Editing an antibody Fv against an SRPBCC family protein

Methionine is the signature residue of this site on an SRPBCC family protein from Actinomycetes, recurring in its strands, loops and helices. Nothing here has been measured: all structures and effects on binding are a model's predictions.

Target sequence: MRTVETSATLHAQPDEIWKVIGNPLRWGEWLVIHKSWKTDVPEALETGVTATAAATVMNMPITIDWTFDEVDRFRSIALSGTTRAAVTLALDIRLRAQGATTGVDVVARINGGMIDGPMGGVFAKSIVGALDKSLAKMGALSA

Starting Fv, numbered sequentially along each chain: VH: QVQLQESGPELVKPGASVKISCKASGYIITHYYTSWVKQSNGKSLEWIGIILAAINYTNYNQKFKGKATLTVDQASSTAYMQLNSLTSEDSAVYYCVRKRFLEFYMDYWGQGTTLTVSS VL: DIVLTQSPSSIYASLGERVTLTCKASQDIGKLLNWFQQKPGKSPKTLIYRTSNLADGVPSRFSGGGSGQDYSLTISSLEFEDIGIYYCLQDKVFPLTFGGGTRLEIK

Predicted complex (target, then binder):
Amino acid sequence: MRTVETSATLHAQPDEIWKVIGNPLRWGEWLVIHKSWKTDVPEALETGVTATAAATVMNMPITIDWTFDEVDRFRSIALSGTTRAAVTLALDIRLRAQGATTGVDVVARINGGMIDGPMGGVFAKSIVGALDKSLAKMGALSA
Amino acid sequence: QVQLQESGPELVKPGASVKISCKASGYIITHYYTSWVKQSNGKSLEWIGIILAAINYTNYNQKFKGKATLTVDQASSTAYMQLNSLTSEDSAVYYCVRKRFLEFYMDYWGQGTTLTVSS
Amino acid sequence: DIVLTQSPSSIYASLGERVTLTCKASQDIGKLLNWFQQKPGKSPKTLIYRTSNLADGVPSRFSGGGSGQDYSLTISSLEFEDIGIYYCLQDKVFPLTFGGGTRLEIK
Repeated sequence: MRTVETSATLHAQPDEIWKVIGNPLRWGEWLVIHKSWKTDVPEALETGVTATAAATVMNMPITIDWTFDEVDRFRSIALSGTTRAAVTLALDIRLRAQGATTGVDVVARINGGMIDGPMGGVFAKSIVGALDKSLAKMGALSA
Repeated sequence: QVQLQESGPELVKPGASVKISCKASGYIITHYYTSWVKQSNGKSLEWIGIILAAINYTNYNQKFKGKATLTVDQASSTAYMQLNSLTSEDSAVYYCVRKRFLEFYMDYWGQGTTLTVSS
Repeated sequence: DIVLTQSPSSIYASLGERVTLTCKASQDIGKLLNWFQQKPGKSPKTLIYRTSNLADGVPSRFSGGGSGQDYSLTISSLEFEDIGIYYCLQDKVFPLTFGGGTRLEIK
């Protein structure tokens, strides 16, 4: 298993950010790894929602079956994903109100498959880079 | 159908170079690893290296660094292995192999290219 | 480099017998072990990946197991088409390495 973390300070309030990240239909606008939904998704995230996504990691297409394990409106999203291979993902996105700004923390946990083999470091580095870019896009959309 | 079609047998002199091709059909070649394997004396298998063209990544067995160069041409859907400074020890059958990105499984093998290096 | 030691080097067995091949790694490879079959005059064919997952089209009489340094391939009921050489490969660290092979013959 490998854990990667990144964070950013966004010039927006938590409810403004939530209009972006809390609506799965908008995930293609900010989440770099996300390409499209293969299943129907709601306009507002809820705990227990499941959905299948087409995603791209390291310029490679993958399919992810997401479960939204916990959705705390304006505060956090926790989700777990299973690929068509032996790789599993967990994402935790947390919003911290800081007055005029919001701190956004992302923790990703990646387990199995290529993380356990000789390409694991390259894969983890790619995920960190994608999450950094995703936070930048999230900030631009919320401002 | 997925298929890897390698170039035909090669008979070459010591010191020469050879470029073995591996034509991929039935899939997008840049979306998979292509690995190369040497089989000596009809039994001994050695991993030469791997290429993932989608991210411009290669890794070589140290034993083959400087000997082998791996490339992929997406337009022709063909992987290549160039072998330099050939000696009789390079006489072998060479296989290209498709390897899945996340599953770490070599699922399709080429038919093999026989290389004979004779003085 | 990780050394894979296969045993036995040769097996002579009758049709319908249960056959077990072993592959021992010089260090823990975390179940990242694959098995290949090479029939006479043919290229290798993948049988099992990551210790126990059957490759597409492989008969259910083949099974794999093990952990750490010790791995096995079992053929529950030997058939004529199973003649050939069987190789293991570790995919834990570069360089990837093969075992020396086990030759399977039928009487």

Heavy-chain Thr30 grazes target Met60, and heavy-chain Glu103 rests against target Ala85. With heavy-chain T30L and E103R, would the Fv hold on more firmly? No, far less firmly, the model predicts. It cannot place this mutant reliably, so contacts cannot show which edit is responsible. The starting design remains the template, the best design so far.

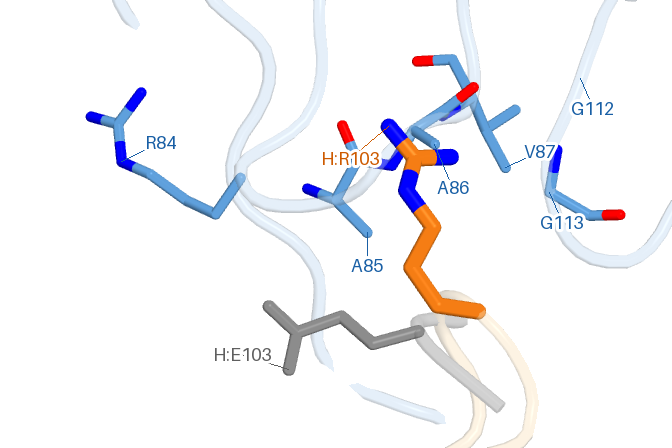
Heavy-chain E103R is overlaid on the template's pose near target Arg84 and Ala85, with the old side chain gray, the new one orange and the target blue. These views use one predicted model apiece and draw its polar contacts as dashes; the discussion ignores those that don't recur across predictions.

Heavy-chain Phe101 lies among target Met58, Met60, Ile62, Met114 and Phe123. Does heavy-chain F101P, with E103G at the Ala85 contact, improve or spoil binding? The pair is predicted to spoil it badly, leaving no dependable pose. Proline probably cannot fill the ring's space, and both proline and glycine could reshape this loop, CDR-H3.

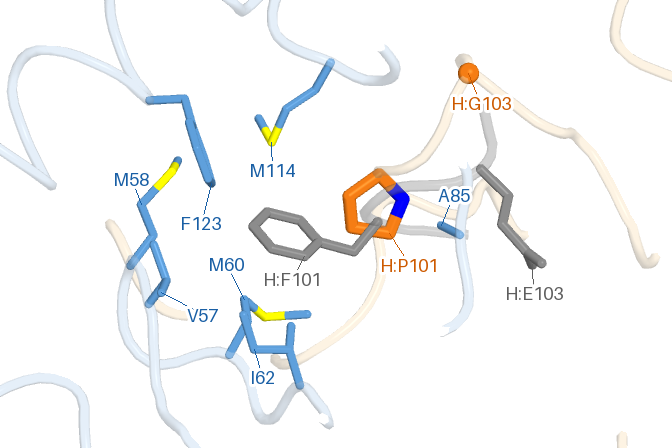
Heavy-chain F101P and E103G are overlaid on the template's pose near target Met58, Met60, Ala85 and Phe123.

Heavy-chain Leu102 nestles against target Ile62, Thr83, Ala85 and Met114. How does heavy-chain L102K compare with the template? Its computed binding falls far short, and its placement is uncertain. This lone edit suggests that the largely nonpolar patch cannot compensate for taking a charged group out of water.

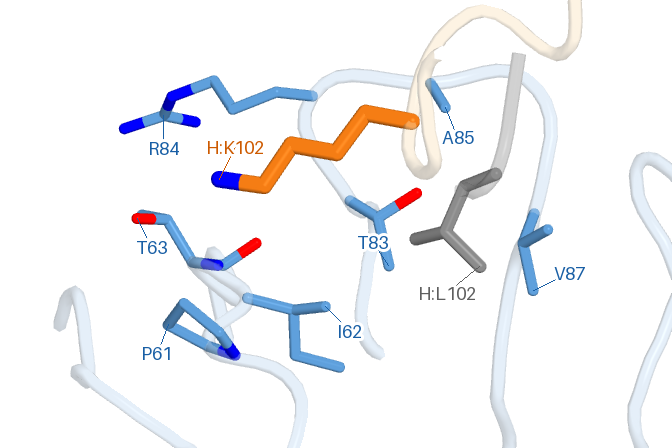
Heavy-chain L102K is overlaid on the template's pose near target Ile62, Thr83 and Ala85.

Heavy-chain Ile55 leans on target Met58. Is a mutant combining heavy-chain I55H with L102D, at the leucine's patch, worth making for tighter binding? No, it is expected to bind far worse. No reliable pose emerges. Histidine may contribute, but the results with lysine and aspartate together suggest that the patch disfavors either charge.

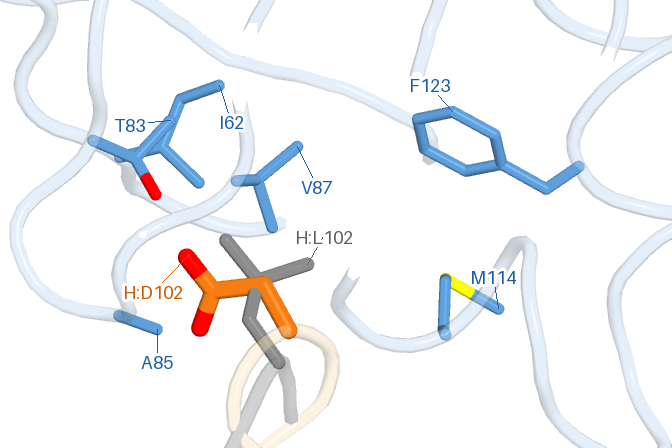
Heavy-chain L102D is shown with target Ile62, Thr83, Ala85 and Met114.

In CDR-H1, heavy-chain Tyr33 meets target Met119, while Thr30 skims target Met60. In what direction would heavy-chain T30A and Y33F move binding? Sharply upward, by prediction, and this mutant becomes the template. Both new residues keep the old contacts. Elsewhere, heavy-chain Leu102 gains a backbone-to-backbone hydrogen bond with target Met114 and contact with target Phe123, while light-chain Arg50 forms a salt bridge with target Asp116. Shedding hydroxyl groups may let the Fv settle better among the methionines, though neither edit can be credited alone.

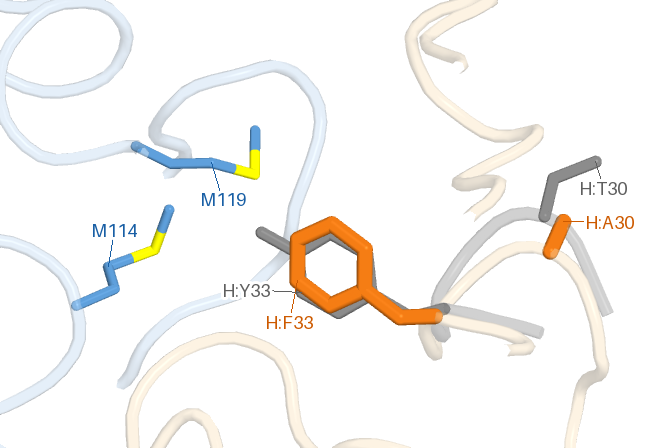
Heavy-chain Y33F and T30A are shown with target Met114 and Met119.

Heavy-chain Tyr57 touches target Met119, and heavy-chain Phe101 now meets target Met58, Met60, Met114 and Phe123. Would heavy-chain Y57V and F101Y give a firmer hold? No, the modelled hold is weaker. The valine still reaches Met119. The new tyrosine hydrogen-bonds to the backbone of target Val57 and trades Met58 for target Ile62. That bond may not repay burying a hydroxyl, or the smaller valine may cover Met119 less well.

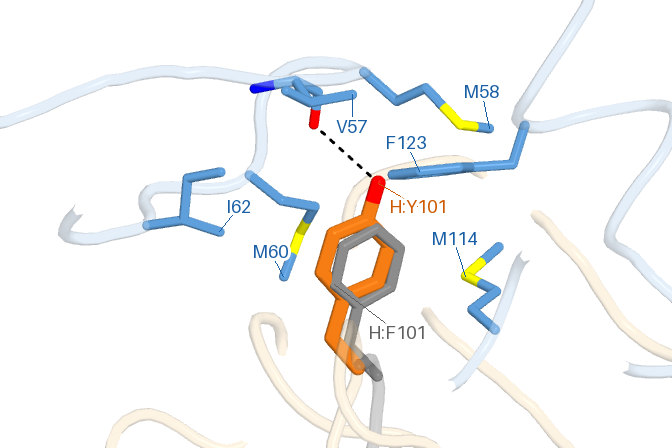
Heavy-chain F101Y is shown with target Val57, Met58, Met60 and Ile62.

Light-chain Leu32 rests on target Asp116, and light-chain Asp91 brushes target Gly117 and Pro118. Do light-chain L32E and D91N help or harm binding? They are predicted to harm it. The asparagine keeps the same faint contacts, but the glutamate puts a negative charge beside Asp116. Repulsion is the likely cost, despite new contacts elsewhere with target Gly112 and Gly113.

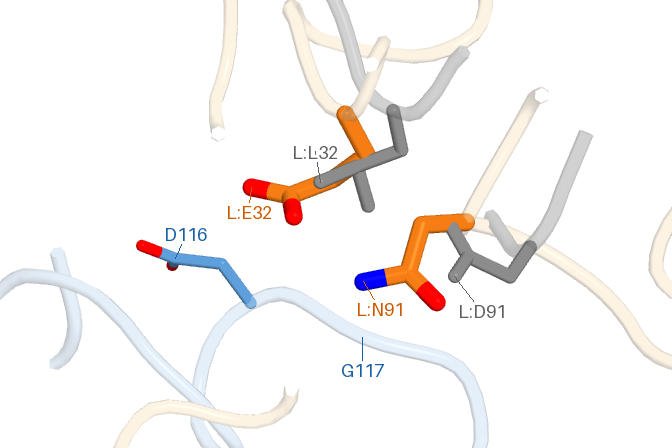
Light-chain L32E and D91N are shown with target Asp116 and Gly117.

Heavy-chain Ala54 only just reaches target Asn59 and Met60. How does heavy-chain A54S fare alongside F101K, which replaces the ring amid the target's methionines? The mutant underperforms the template in the model. The serine adds hydrogen bonds with target Met58 and Asn59. The lysine keeps Met60 and bonds to the backbone of target Pro61, but loses target Met58, Met114 and Phe123. The lost nonpolar packing probably outweighs the new bonds.

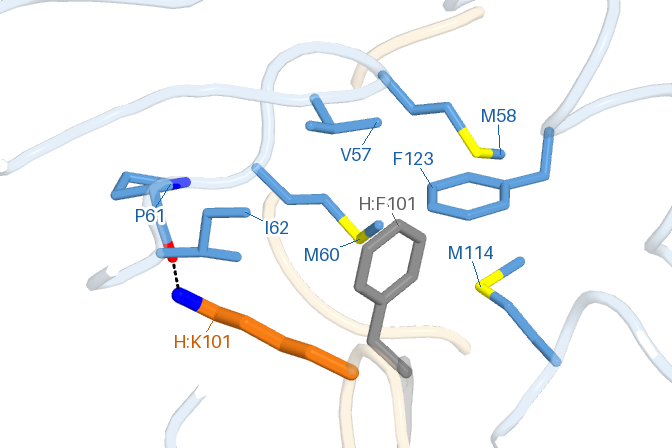
Heavy-chain F101K is shown with target Met60, Pro61, Met114 and Phe123.

Heavy-chain Phe33 lies against target Met119. Is heavy-chain F33S, with F101H in the methionine cluster, worth synthesizing? No, its predicted binding is worse. The serine has no lasting target contact, while the histidine touches target Met60 and bonds to the backbone of target Met58. The pose shifts, gaining contacts with target Asn59 but parting heavy-chain Ile55 from Met58 and heavy-chain Leu102 from target Ile62. Smaller, polar side chains seem less able to seat the Fv.

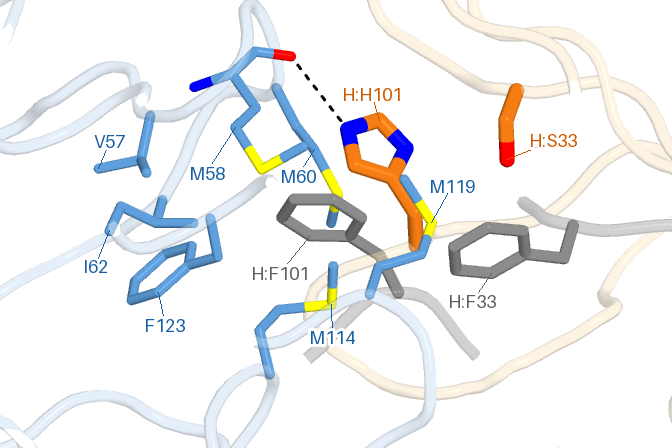
Heavy-chain F101H and F33S are shown with target Met58, Met60 and Met119.

Light-chain Lys92 hydrogen-bonds to the backbone of target Asp116. Which way does binding move with light-chain K92R and heavy-chain A54S, at the fringe of target Asn59 and Met60? Upward, the model predicts, and both edits join the template. The arginine preserves the bond to Asp116, and the serine gains a backbone hydrogen bond with Asn59. That added bond is a plausible reason, although neither edit is tested alone.

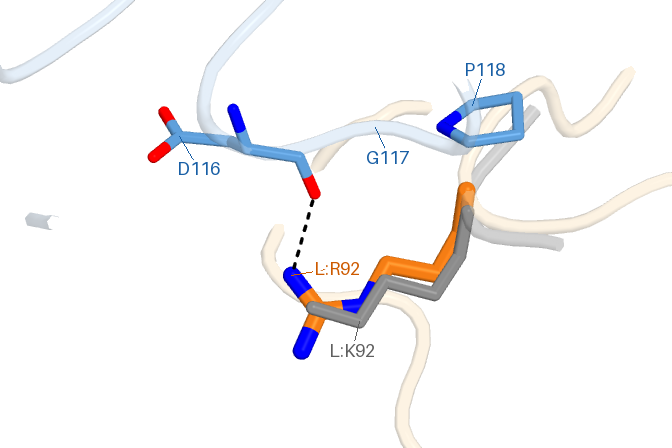
Light-chain K92R is shown with target Asp116, Gly117 and Pro118.

Heavy-chain Leu52, in CDR-H2, makes glancing contact with target Met58 and Met60. Would heavy-chain L52A grip more firmly? Yes, the computed grip is firmer, and the edit is carried forward. The alanine merely grazes Met60, but heavy-chain Phe33 now reaches target Met58, Met60 and Met114. Removing bulk apparently gives that ring room. This seems to outweigh the contacts lost between heavy-chain His31 and Met60, and between light-chain Arg50 and target Asp116.

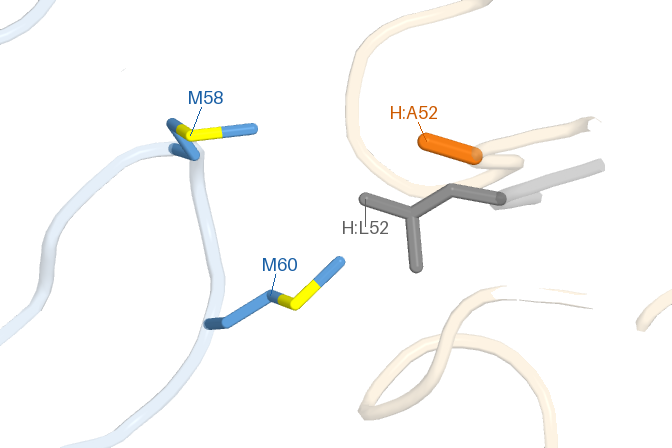
Heavy-chain L52A is shown with target Met58 and Met60.

Heavy-chain Ser54 now hydrogen-bonds with target Met58 and Asn59, while light-chain Leu96 skims target Pro118. Do heavy-chain S54I and light-chain L96A improve or spoil binding? They are expected to spoil it. The isoleucine touches target Asn59 and Met60 without either bond, and the alanine makes no steady contact. Heavy-chain Phe33 also loses target Met58, and heavy-chain Tyr57 loses target Val122. Both the missing bonds and the looser packing may matter.

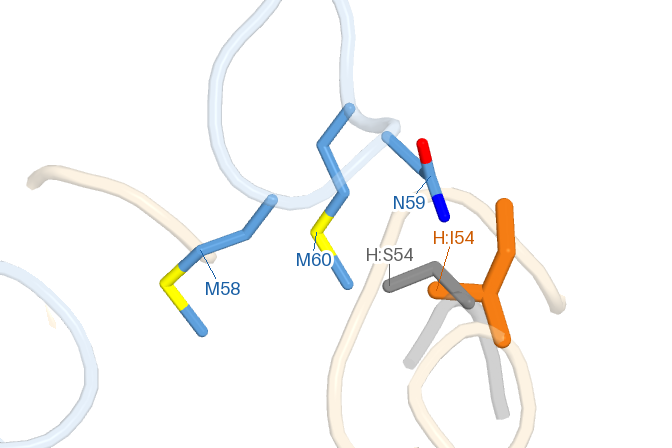
Heavy-chain S54I is shown with target Met58, Asn59 and Met60.

Heavy-chain Phe104 covers target Met114, Pro118 and Met119. How does heavy-chain F104Y, with S54T at the serine bonded to target Met58 and Asn59, measure up? Predicted binding falls below the template's. The threonine keeps both bonds, though it no longer rests on target Met60, and the tyrosine keeps the ring's partners. The contacts do not clearly explain this loss.

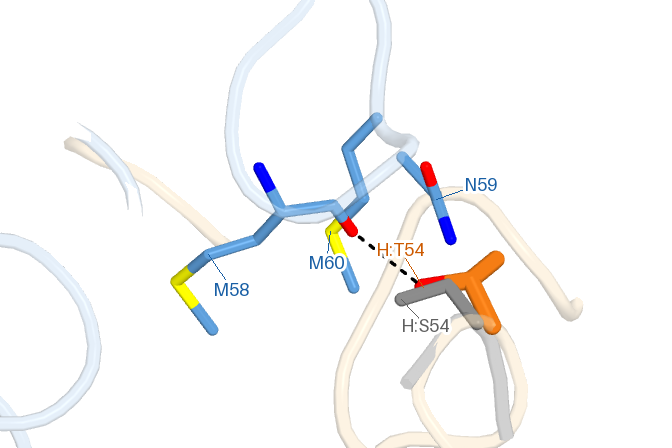
Heavy-chain S54T is shown with target Met58, Asn59 and Met60.

Heavy-chain Ala52 scarcely meets target Met60, and light-chain Phe94 sits on target Pro118 and Met119. Is a mutant with heavy-chain A52L and light-chain F94W worth making? No, it is predicted to bind far worse. The leucine presses on Met60, heavy-chain Phe33 loses target Met58 and Met60, and heavy-chain Ser54 packs less against target Asn59. This fits the idea that leucine obstructs the Phe33 ring. The tryptophan keeps the old contacts, though its bulk may add to the cost.

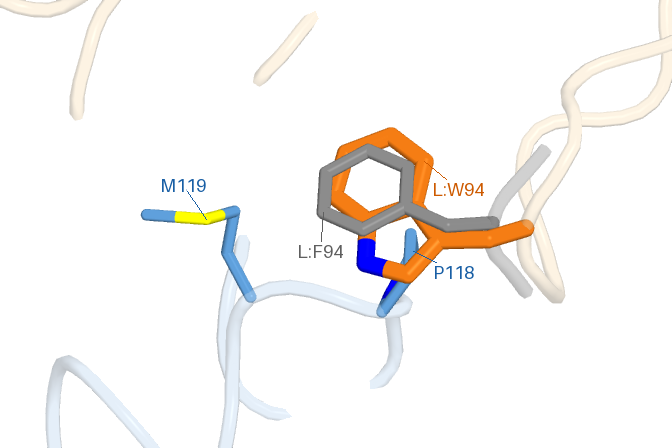
Light-chain F94W is shown with target Pro118 and Met119.

The best design overall carries heavy-chain T30A, Y33F, L52A and A54S with light-chain K92R. It is predicted to bind far better than the start, with a confidently modelled interface.

Final sequence: VH: QVQLQESGPELVKPGASVKISCKASGYIIAHYFTSWVKQSNGKSLEWIGIIAASINYTNYNQKFKGKATLTVDQASSTAYMQLNSLTSEDSAVYYCVRKRFLEFYMDYWGQGTTLTVSS VL: DIVLTQSPSSIYASLGERVTLTCKASQDIGKLLNWFQQKPGKSPKTLIYRTSNLADGVPSRFSGGGSGQDYSLTISSLEFEDIGIYYCLQDRVFPLTFGGGTRLEIK

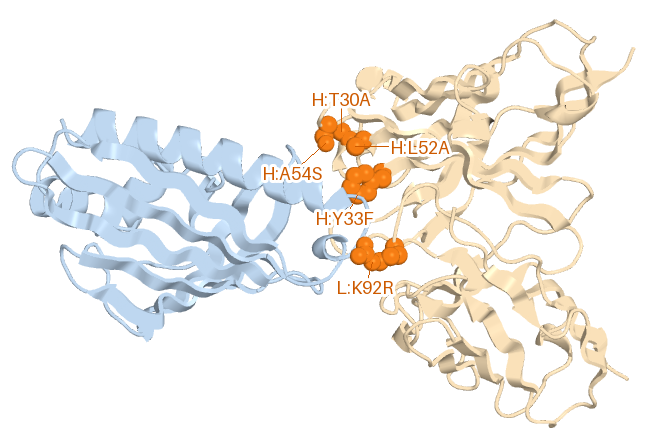
The whole final complex is shown with the target pale blue, the binder pale orange and side chains that differ from the start as orange spheres.

The predictions favor a nonpolar core against this target's methionines: phenylalanine at heavy-chain positions 33, 101 and 104, and leucine at heavy-chain 102. A small residue at heavy-chain 52 appears to leave room for that packing, while serine at heavy-chain 54 supplies hydrogen bonds to the target's Met58 and Asn59 loop. Around the core, heavy-chain Ile55 and Tyr57 and light-chain Phe94 add nonpolar cover, and light-chain Arg92 bonds to the backbone of target Asp116.

The clearest thing to avoid is charge at heavy-chain 102. With less certainty, because the edits come in pairs, the predictions also disfavor proline or polar groups at heavy-chain 101, a negative charge beside target Asp116, and extra bulk at heavy-chain 54 or light-chain 94.